# Changing a minibinder against a DUF1893 protein

The starting design is a 66-residue minibinder that rests its first and third helices on a DUF1893 domain-containing protein from unclassified Theionarchaea.

Target sequence: MYTDLESAKREFKRTKAAFVIVKDEKVVARSAEKGVAPFFFAANGLGEQVKNASLADKIVGKAVALLTVNSQMISVYTPLISDPAVKVLNDYNIYWEADQIVAMILNRNKDDQCPIEKMVTACDTPEEAFSILKRKFRG

Starting design: MSSREEMLLLFEINAAVRSGVDPAVVVALIERNASRFTRVEIRNRHAQFKGKSPAVGEFLLELLER

Structure prediction before any mutation:
């Protein structure tokens, strides 16, 4: 029997998803859509259903890490994680695995930091990041 | 090693670090399991522990250099 994280990783790799969320041996969310917004809406819409869930996500920066904490998820796999995300997951005792660790998540042109990452750079709490991203994605 | 095996080992390591167990005992636990780790796993755990336990972090860095 696989852990929820092992199930999320397997489904993530099998389907080439952007993210997969597993809880209690069930895939509760999966999306192929790029960006932080699809993850934000899935986690926010599921609410308590993602508490203690496990995440596989294509790219984990500080924004995804803080949203994961805000949703009370317990483990994360990603091919690519940033240093600020590692710090967040460590501070909140979330188990994580990553194929590569990078200093920051870059924009599409690779000439500057990702815009979403810039928005949350100064956030100290998951609640602050959630509020900023809620305004960004609903406005 | 599998995510389940790693989580169980990390539970033991984190509990020992939090309880103030002699770092040499924690390092010995990691060393006994060293052949089961991939380099990726060692790198991840180094990034996890270097700010929590200097001794554990330094040992994991040594393993990367072997």
């Amino acid at each position: 029997m696989y852990t929820d994280l092992e199930s999320a990783k397997r489904e993530f790799k099998r389907t080439k998803a952007a993210f997969v969320i597993v809880k209690d041996e069930k895939v509760v969310a999966r999306s192929a859509e790029k960006g932080v917004a699809p993850f934000f809406f899935a986690a926010n819409g599921l609410g308590e259903q993602v508490k203690n869930a496990s995440l596989a996500d294509k790219i984990v920066g500080k924004a995804v890490a803080l949203l994961t904490v805000n949703s009370q998820m317990i483990s994360v796999y990603t091919p690519l994680i940033s240093d600020p995300a590692v710090k967040v997951l460590n501070d909140y005792n979330i188990y994580w695995e990553a194929d590569q660790i990078v200093a920051m998540i870059l924009n599409r042109n690779k000439d500057d930091q990702c815009p979403i990452e810039k928005m949350v750079t100064a956030c100290d709490t998951p609640e602050e990041a959630f509020s900023i991203l809620k305004r960004k994605f609903r406005g | 090693m599998s995510s389940r095996e790693e989580m169980l080992l990390l539970f033991e390591i984190n509990a020992a670090v939090r309880s103030g167990v002699d770092p040499a005992v924690v390092v010995a636990l990691i060393e006994r399991n060293a052949s089961r780790f991939t380099r990726v796993e060692i790198r991840n755990r180094h990034a996890q522990f270097k700010g929590k336990s200097p001794a554990v972090g330094e040992f994991l860095l040594e393993l990367l250099e072997r």

Binder helix 1 lies against the target's N-terminal helix (T3, L5, E6) and strand residues Y95 and E97. Binder helix 3 covers target W96 and hydrogen-bonds to N90, N93 and the backbone of W96, A98 and D99. All structures and binding effects here are computed predictions, not measurements.

Changes always refer to binder residues. Each mutant is made from, and compared with, the current lead: the best design so far.

## 1. N14Q

Problem. Binder N14, in helix 1, has no steady target contact. What does lengthening it with N14Q do?

Solution. The mutant is expected to be a weaker binder. Q14 reaches target Y95, and binder M7, F11 and R18 gain contacts while S3 loses its own. These shifts do not clearly explain the result.

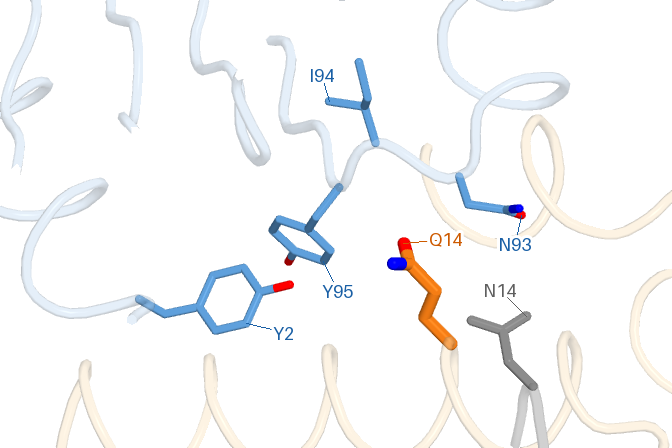
N14Q near target Y2, N93 and Y95, with the old side chain gray, the new one orange and target residues blue. Each close-up shows one of several predicted models, with close polar atoms joined by dashes; the discussion ignores those that don't recur across predictions.

## 2. V40T

Problem. Binder V40, in helix 3, grazes target A98 and D99. How does the similarly shaped but polar V40T fare?

Solution. A weaker binder is expected. T40 only brushes target A98, binder M7 gains target Y2, and binder R4 loses target T3. The added hydroxyl may lack a partner.

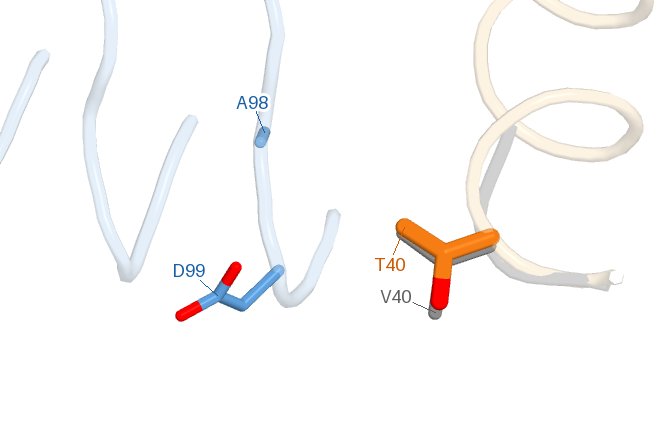
V40T beside target A98 and D99.

## 3. R4E/N44I

Problem. Binder R4 touches target T3 and E6, while binder N44 lies against target W96 and hydrogen-bonds to the A98 backbone. What follows from R4E/N44I?

Solution. This is expected to be a far weaker binder, with no reliable placement on the target. Isoleucine cannot make asparagine's hydrogen bond, and glutamate may repel target E6. Either change could be responsible.

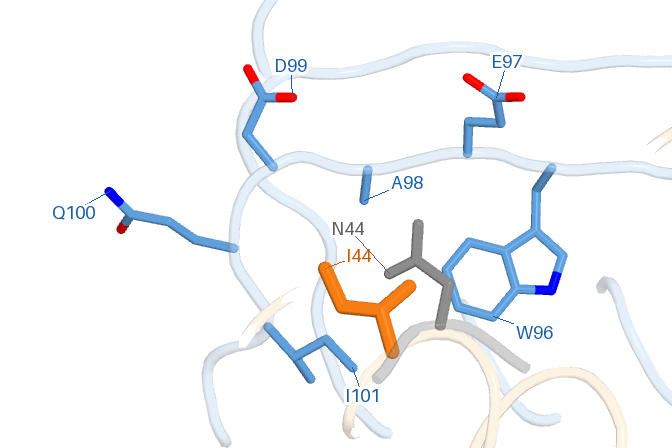
N44I beside target W96, A98 and I101.

## 4. M7R

Problem. Binder M7, in helix 1, nestles against target L5 and Y95. What does adding a charge with M7R do?

Solution. The prediction is a weaker binder. R7 forms salt bridges with target E6 and E97 but sits near the positive K9 and leaves L5 and Y95. Those bridges may not repay the repulsion and lost hydrophobic packing.

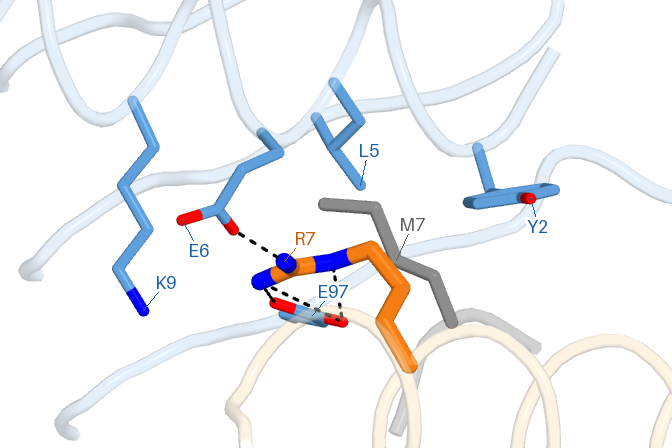
M7R near target L5, E6, K9 and E97, with the old binder laid onto the new pose.

## 5. V40A/R45K

Problem. Binder V40 skims target A98 and D99, and binder R45, also in helix 3, hydrogen-bonds to the target's W96 backbone. How does V40A/R45K compare?

Solution. It is expected to be a much weaker binder, and its position is uncertain. Lysine keeps the charge but may lack arginine's reach and bonding geometry, though V40A could also contribute.

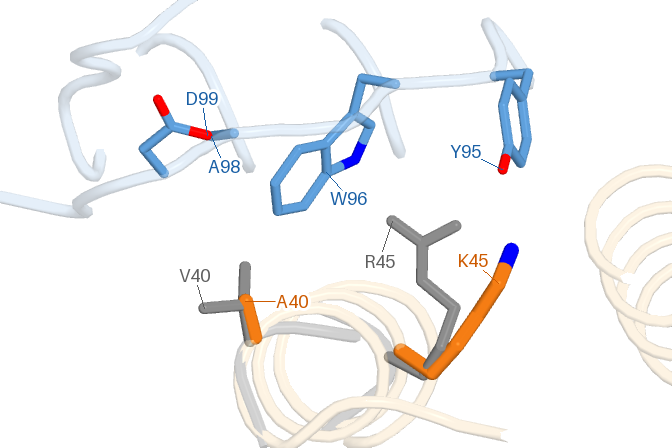
V40A/R45K with target Y95, W96, A98 and D99.

## 6. L10W/V40R

Problem. Binder L10, in helix 1, rests on target Y95, and binder V40 borders target A98 and D99. What happens when L10W/V40R enlarges both?

Solution. A far weaker binder is predicted, without a dependable complex. Bulk at either position might keep the helices from seating.

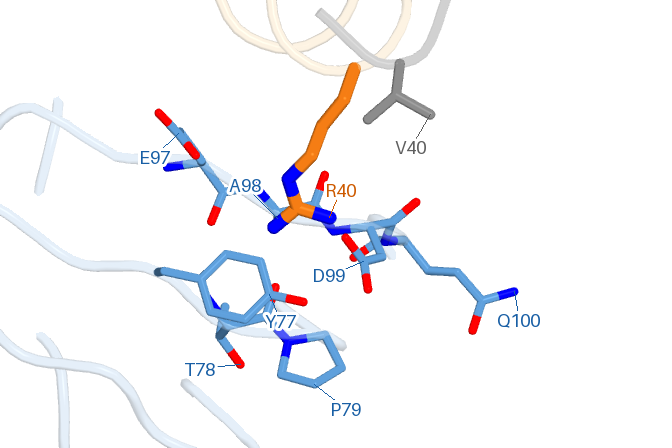
V40R laid onto the earlier design's pose, near target Y77, A98 and D99.

## 7. M7H/R45D

Problem. Binder M7 contacts target L5 and Y95, and binder R45 bonds to the target's W96 backbone. What is the effect of M7H/R45D?

Solution. The pair is expected to give a much weaker binder, and no clear binding mode emerges. Aspartate cannot donate arginine's hydrogen bond, and histidine is more polar than methionine. Either or both may matter.

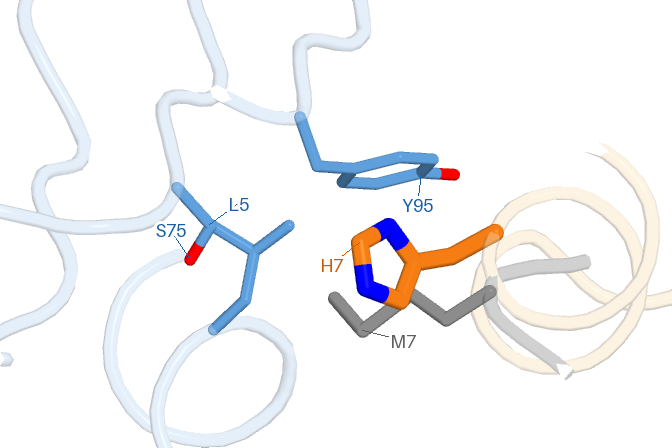
M7H laid onto the earlier design's pose, near target L5, S75 and Y95.

## 8. R45I/Q48L

Problem. Binder R45 bonds to the target's W96 backbone, while binder Q48, a turn along, lightly touches target N90 and W96. How does the hydrophobic pair R45I/Q48L do?

Solution. This mutant is expected to be a far weaker binder and cannot be placed with confidence. Neither new side chain can hydrogen-bond, a plausible cost that cannot be assigned to just one.

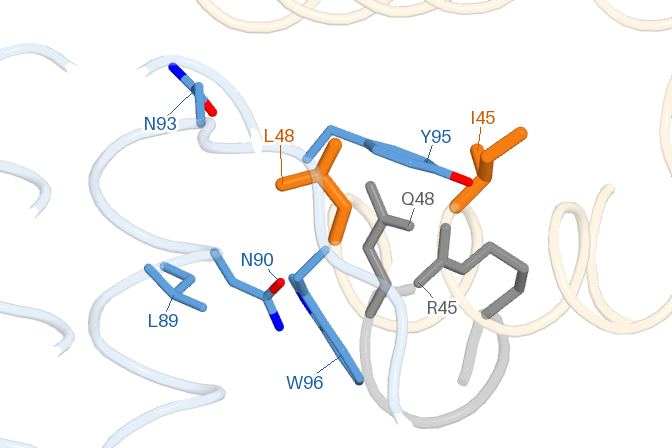
R45I/Q48L with target N90, Y95 and W96.

## 9. L10G

Problem. Binder L10 leans on target Y95. What happens when L10G removes its side chain?

Solution. The mutant is expected to be a stronger binder and becomes the current lead. G10 hardly meets target Y95, but binder M7 gains target E6 and E97, and binder L8 gains target Y2, while binder S3 loses its contacts. Removing leucine probably lets helix 1 settle differently.

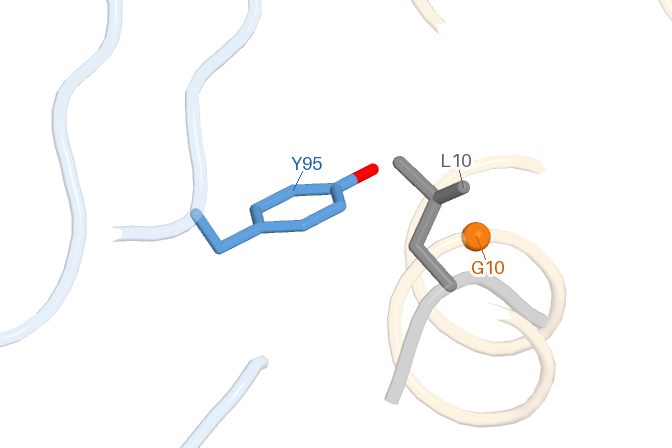
L10G beside target Y95, with the old binder laid onto the new pose.

## 10. A47L

Problem. Binder A47, in helix 3, sits on target W96 and bonds through its backbone to target N90. What does the larger A47L do?

Solution. A much weaker binder is expected, with no trustworthy placement. Leucine's branched shape may fit poorly beside target W96.

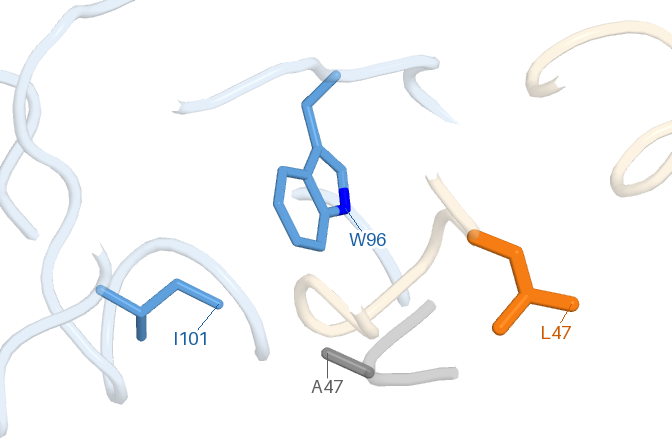
A47L laid onto the earlier design's pose, near target W96 and I101.

## 11. N14Q

Problem. In the current lead, which carries L10G, binder N14 touches target Y95. How does N14Q fare here?

Solution. It is expected to give a stronger binder and is kept. Q14 stays on target Y95 and hydrogen-bonds to the N93 backbone, while binder F11 gains target S75. The same change hurt in mutant 1, so L10G probably positions helix 1 to use glutamine's extra length.

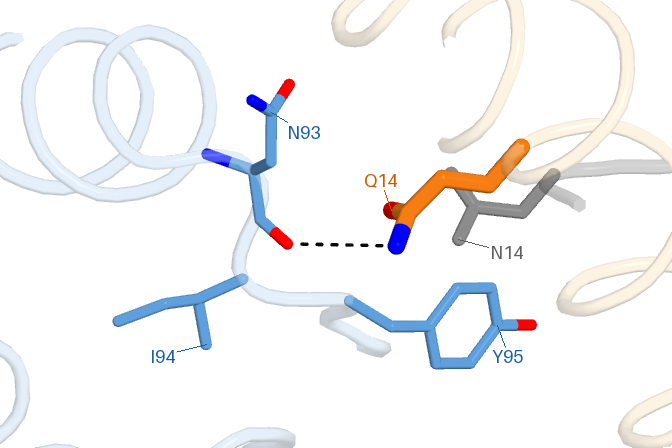
N14Q with target N93, I94 and Y95.

## 12. Q48T

Problem. Binder Q48 now lies against target W96 and makes a backbone hydrogen bond to target N90. What comes of Q48T?

Solution. The expectation is a far weaker binder, with no settled position. Threonine is short and branches near the backbone, so it may cover W96 poorly or unsettle the helix.

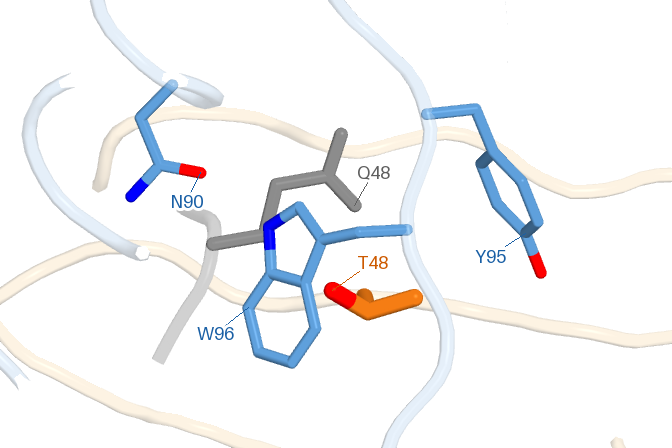
Q48T laid onto the earlier design's pose, near target N90 and W96.

## 13. A47M

Problem. Binder A47 still contacts target N90 and W96. How does A47M compare?

Solution. Predicted binding is about the same, so alanine stays. M47 keeps both contacts and adds target I101, while binder Q14 loses its bond to target N93. Flexible methionine may fit where leucine, tried on an earlier lead, does not.

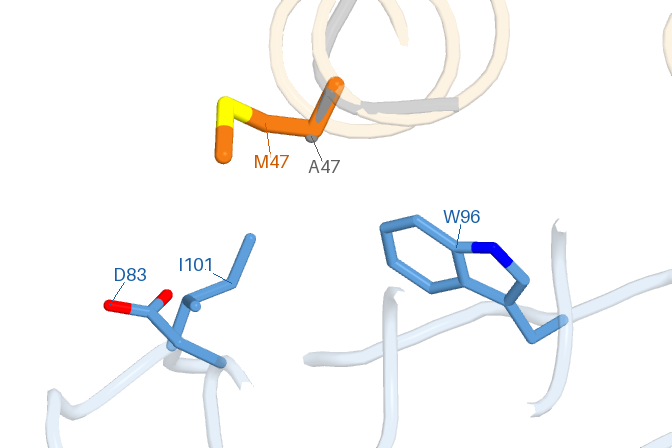
A47M with target D83, W96 and I101.

## 14. R45W

Problem. Binder R45 now lies along target Y95, hydrogen-bonding to it and to the W96 backbone. What does the aromatic R45W do?

Solution. It is expected to be a much weaker binder, and no convincing complex forms. A rigid ring probably cannot reproduce the bonds made by arginine's tip.

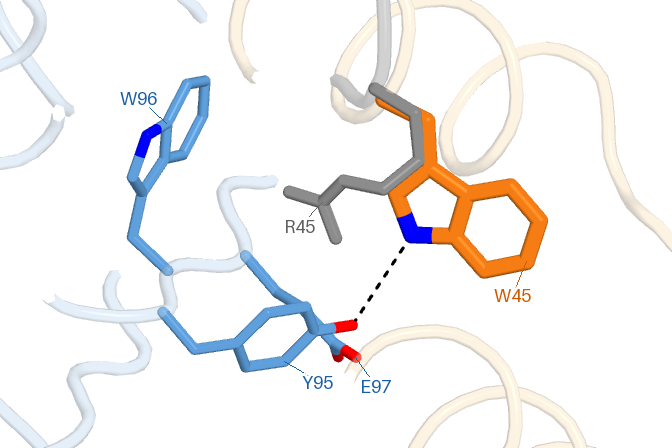
R45W beside target Y95, W96 and E97.

## 15. R45L

Problem. Binder R45 offers packing to target Y95 and hydrogen bonds to Y95 and W96. What about the smaller, aliphatic R45L?

Solution. Again a far weaker binder is predicted, with its placement unresolved. Hydrophobic surface alone seems unable to replace arginine's polar contacts.

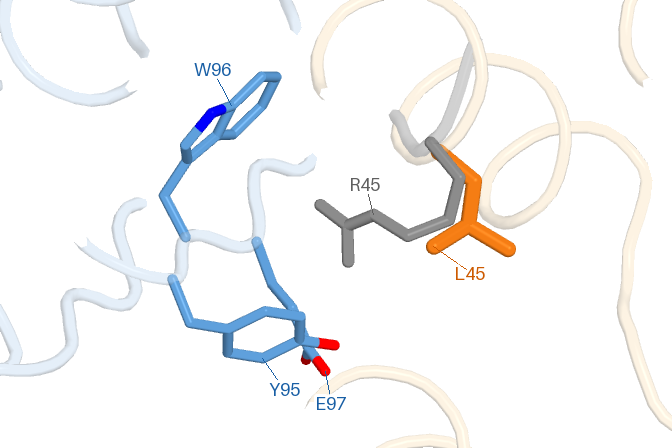
R45L beside target Y95, W96 and E97.

## 16. L8A/E41Q

Problem. Binder L8, in helix 1, touches target Y2, and binder E41, in helix 3, lies against the likewise negative target E97. What results from L8A/E41Q?

Solution. A stronger binder is expected, and both changes join the current lead. A8 still touches target Y2, and Q41 hydrogen-bonds to target Y95 and E97, although binder R43 loses target A98 and I101. Trading repulsion for hydrogen bonds is a plausible reason, but neither change is tested alone.

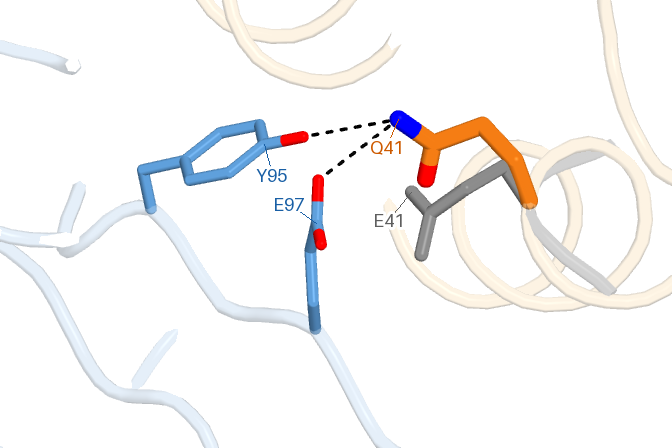
E41Q with target Y95 and E97.

## 17. N44L

Problem. Binder N44 rests on target W96 and bonds to the A98 backbone. How does the similarly sized, nonpolar N44L fare?

Solution. The mutant is expected to be a far weaker binder. L44 touches target W96, A98, D99 and I101 but loses the backbone bond, and binder Q41 loses its bond to target Y95. Wider packing, even with new polar contacts from binder R45 and Q48, apparently cannot compensate.

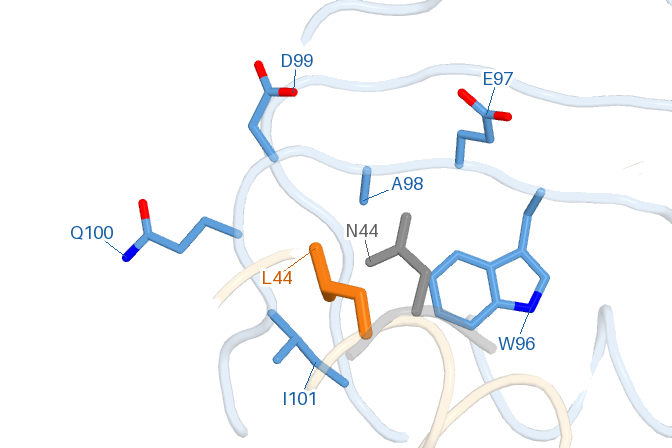
N44L with target W96, A98, D99 and I101.

## 18. V40H

Problem. Binder V40 remains at the fringe of target A98 and D99. What does V40H bring?

Solution. The prediction is a much weaker binder. H40 presses against target D99, while binder M7 loses target Y2 and binder Q41 loses its bond to target Y95. The ring may nudge the binder out of position.

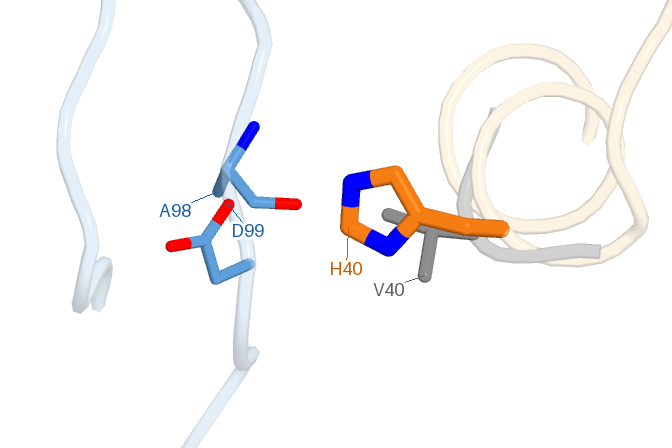
V40H beside target A98 and D99.

## 19. Q48K

Problem. Binder Q48 lies against target W96. What is the effect of the long, charged Q48K?

Solution. This is expected to be a far weaker binder, lacking any reliable pose. Length alone seems insufficient, and the site may prefer glutamine's neutral amide.

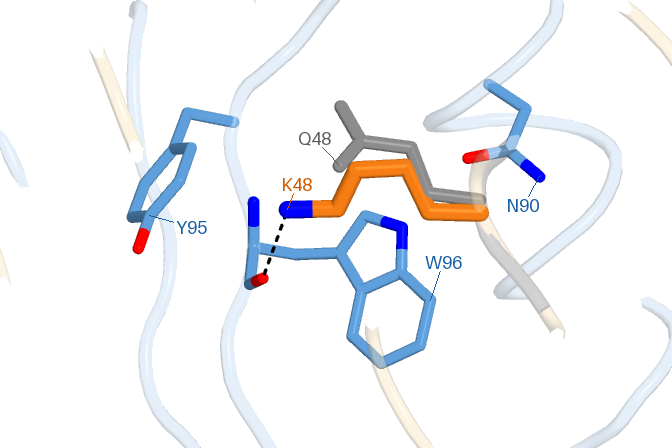
Q48K with target N90, Y95 and W96.

## What this target wants

The best design carries L8A/L10G/N14Q/E41Q. Its interface is confidently predicted, and it is expected to be a far stronger binder than the start.

Final design: MSSREEMALGFEIQAAVRSGVDPAVVVALIERNASRFTRVQIRNRHAQFKGKSPAVGEFLLELLER

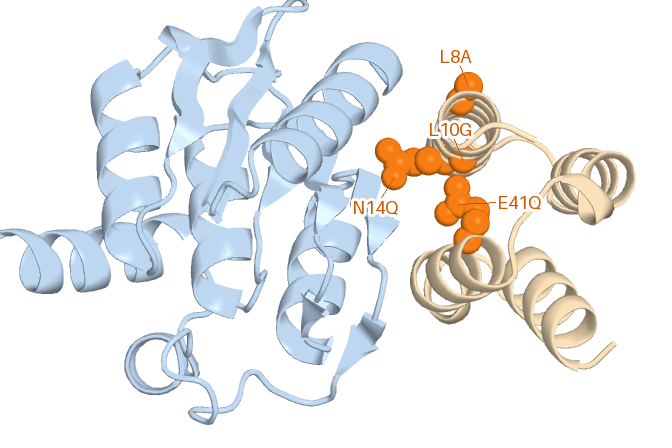
The final complex, with the target pale blue, the binder pale orange and side chains that differ from the start as orange spheres.

The predictions favor a helix 3 that hydrogen-bonds along the target's strand while covering Y95 and W96. That means binder N44 for the target's A98 backbone, binder R45 for target Y95 and the W96 backbone, and binder Q48 against W96. Every mutant replacing one of these three is predicted to bind far more weakly. Binder K52 adds bonds to target N90 and N93, and neutral Q41 appears to suit target E97, though its effect is not separated from L8A.

On helix 1, the predictions favor hydrophobic M7 and F11 over target Y2 and L5, and glycine at position 10. Glutamine at 14 helps only with that glycine in place. In the final complex it rests on target Y95 without its earlier bond to N93.

The predictions also favor keeping valine at binder position 40 and alanine or methionine at 47. They argue against arginine at 7, threonine or histidine at 40, leucine at 47, and trading the polar side chains at 44 and 45 for hydrophobic ones.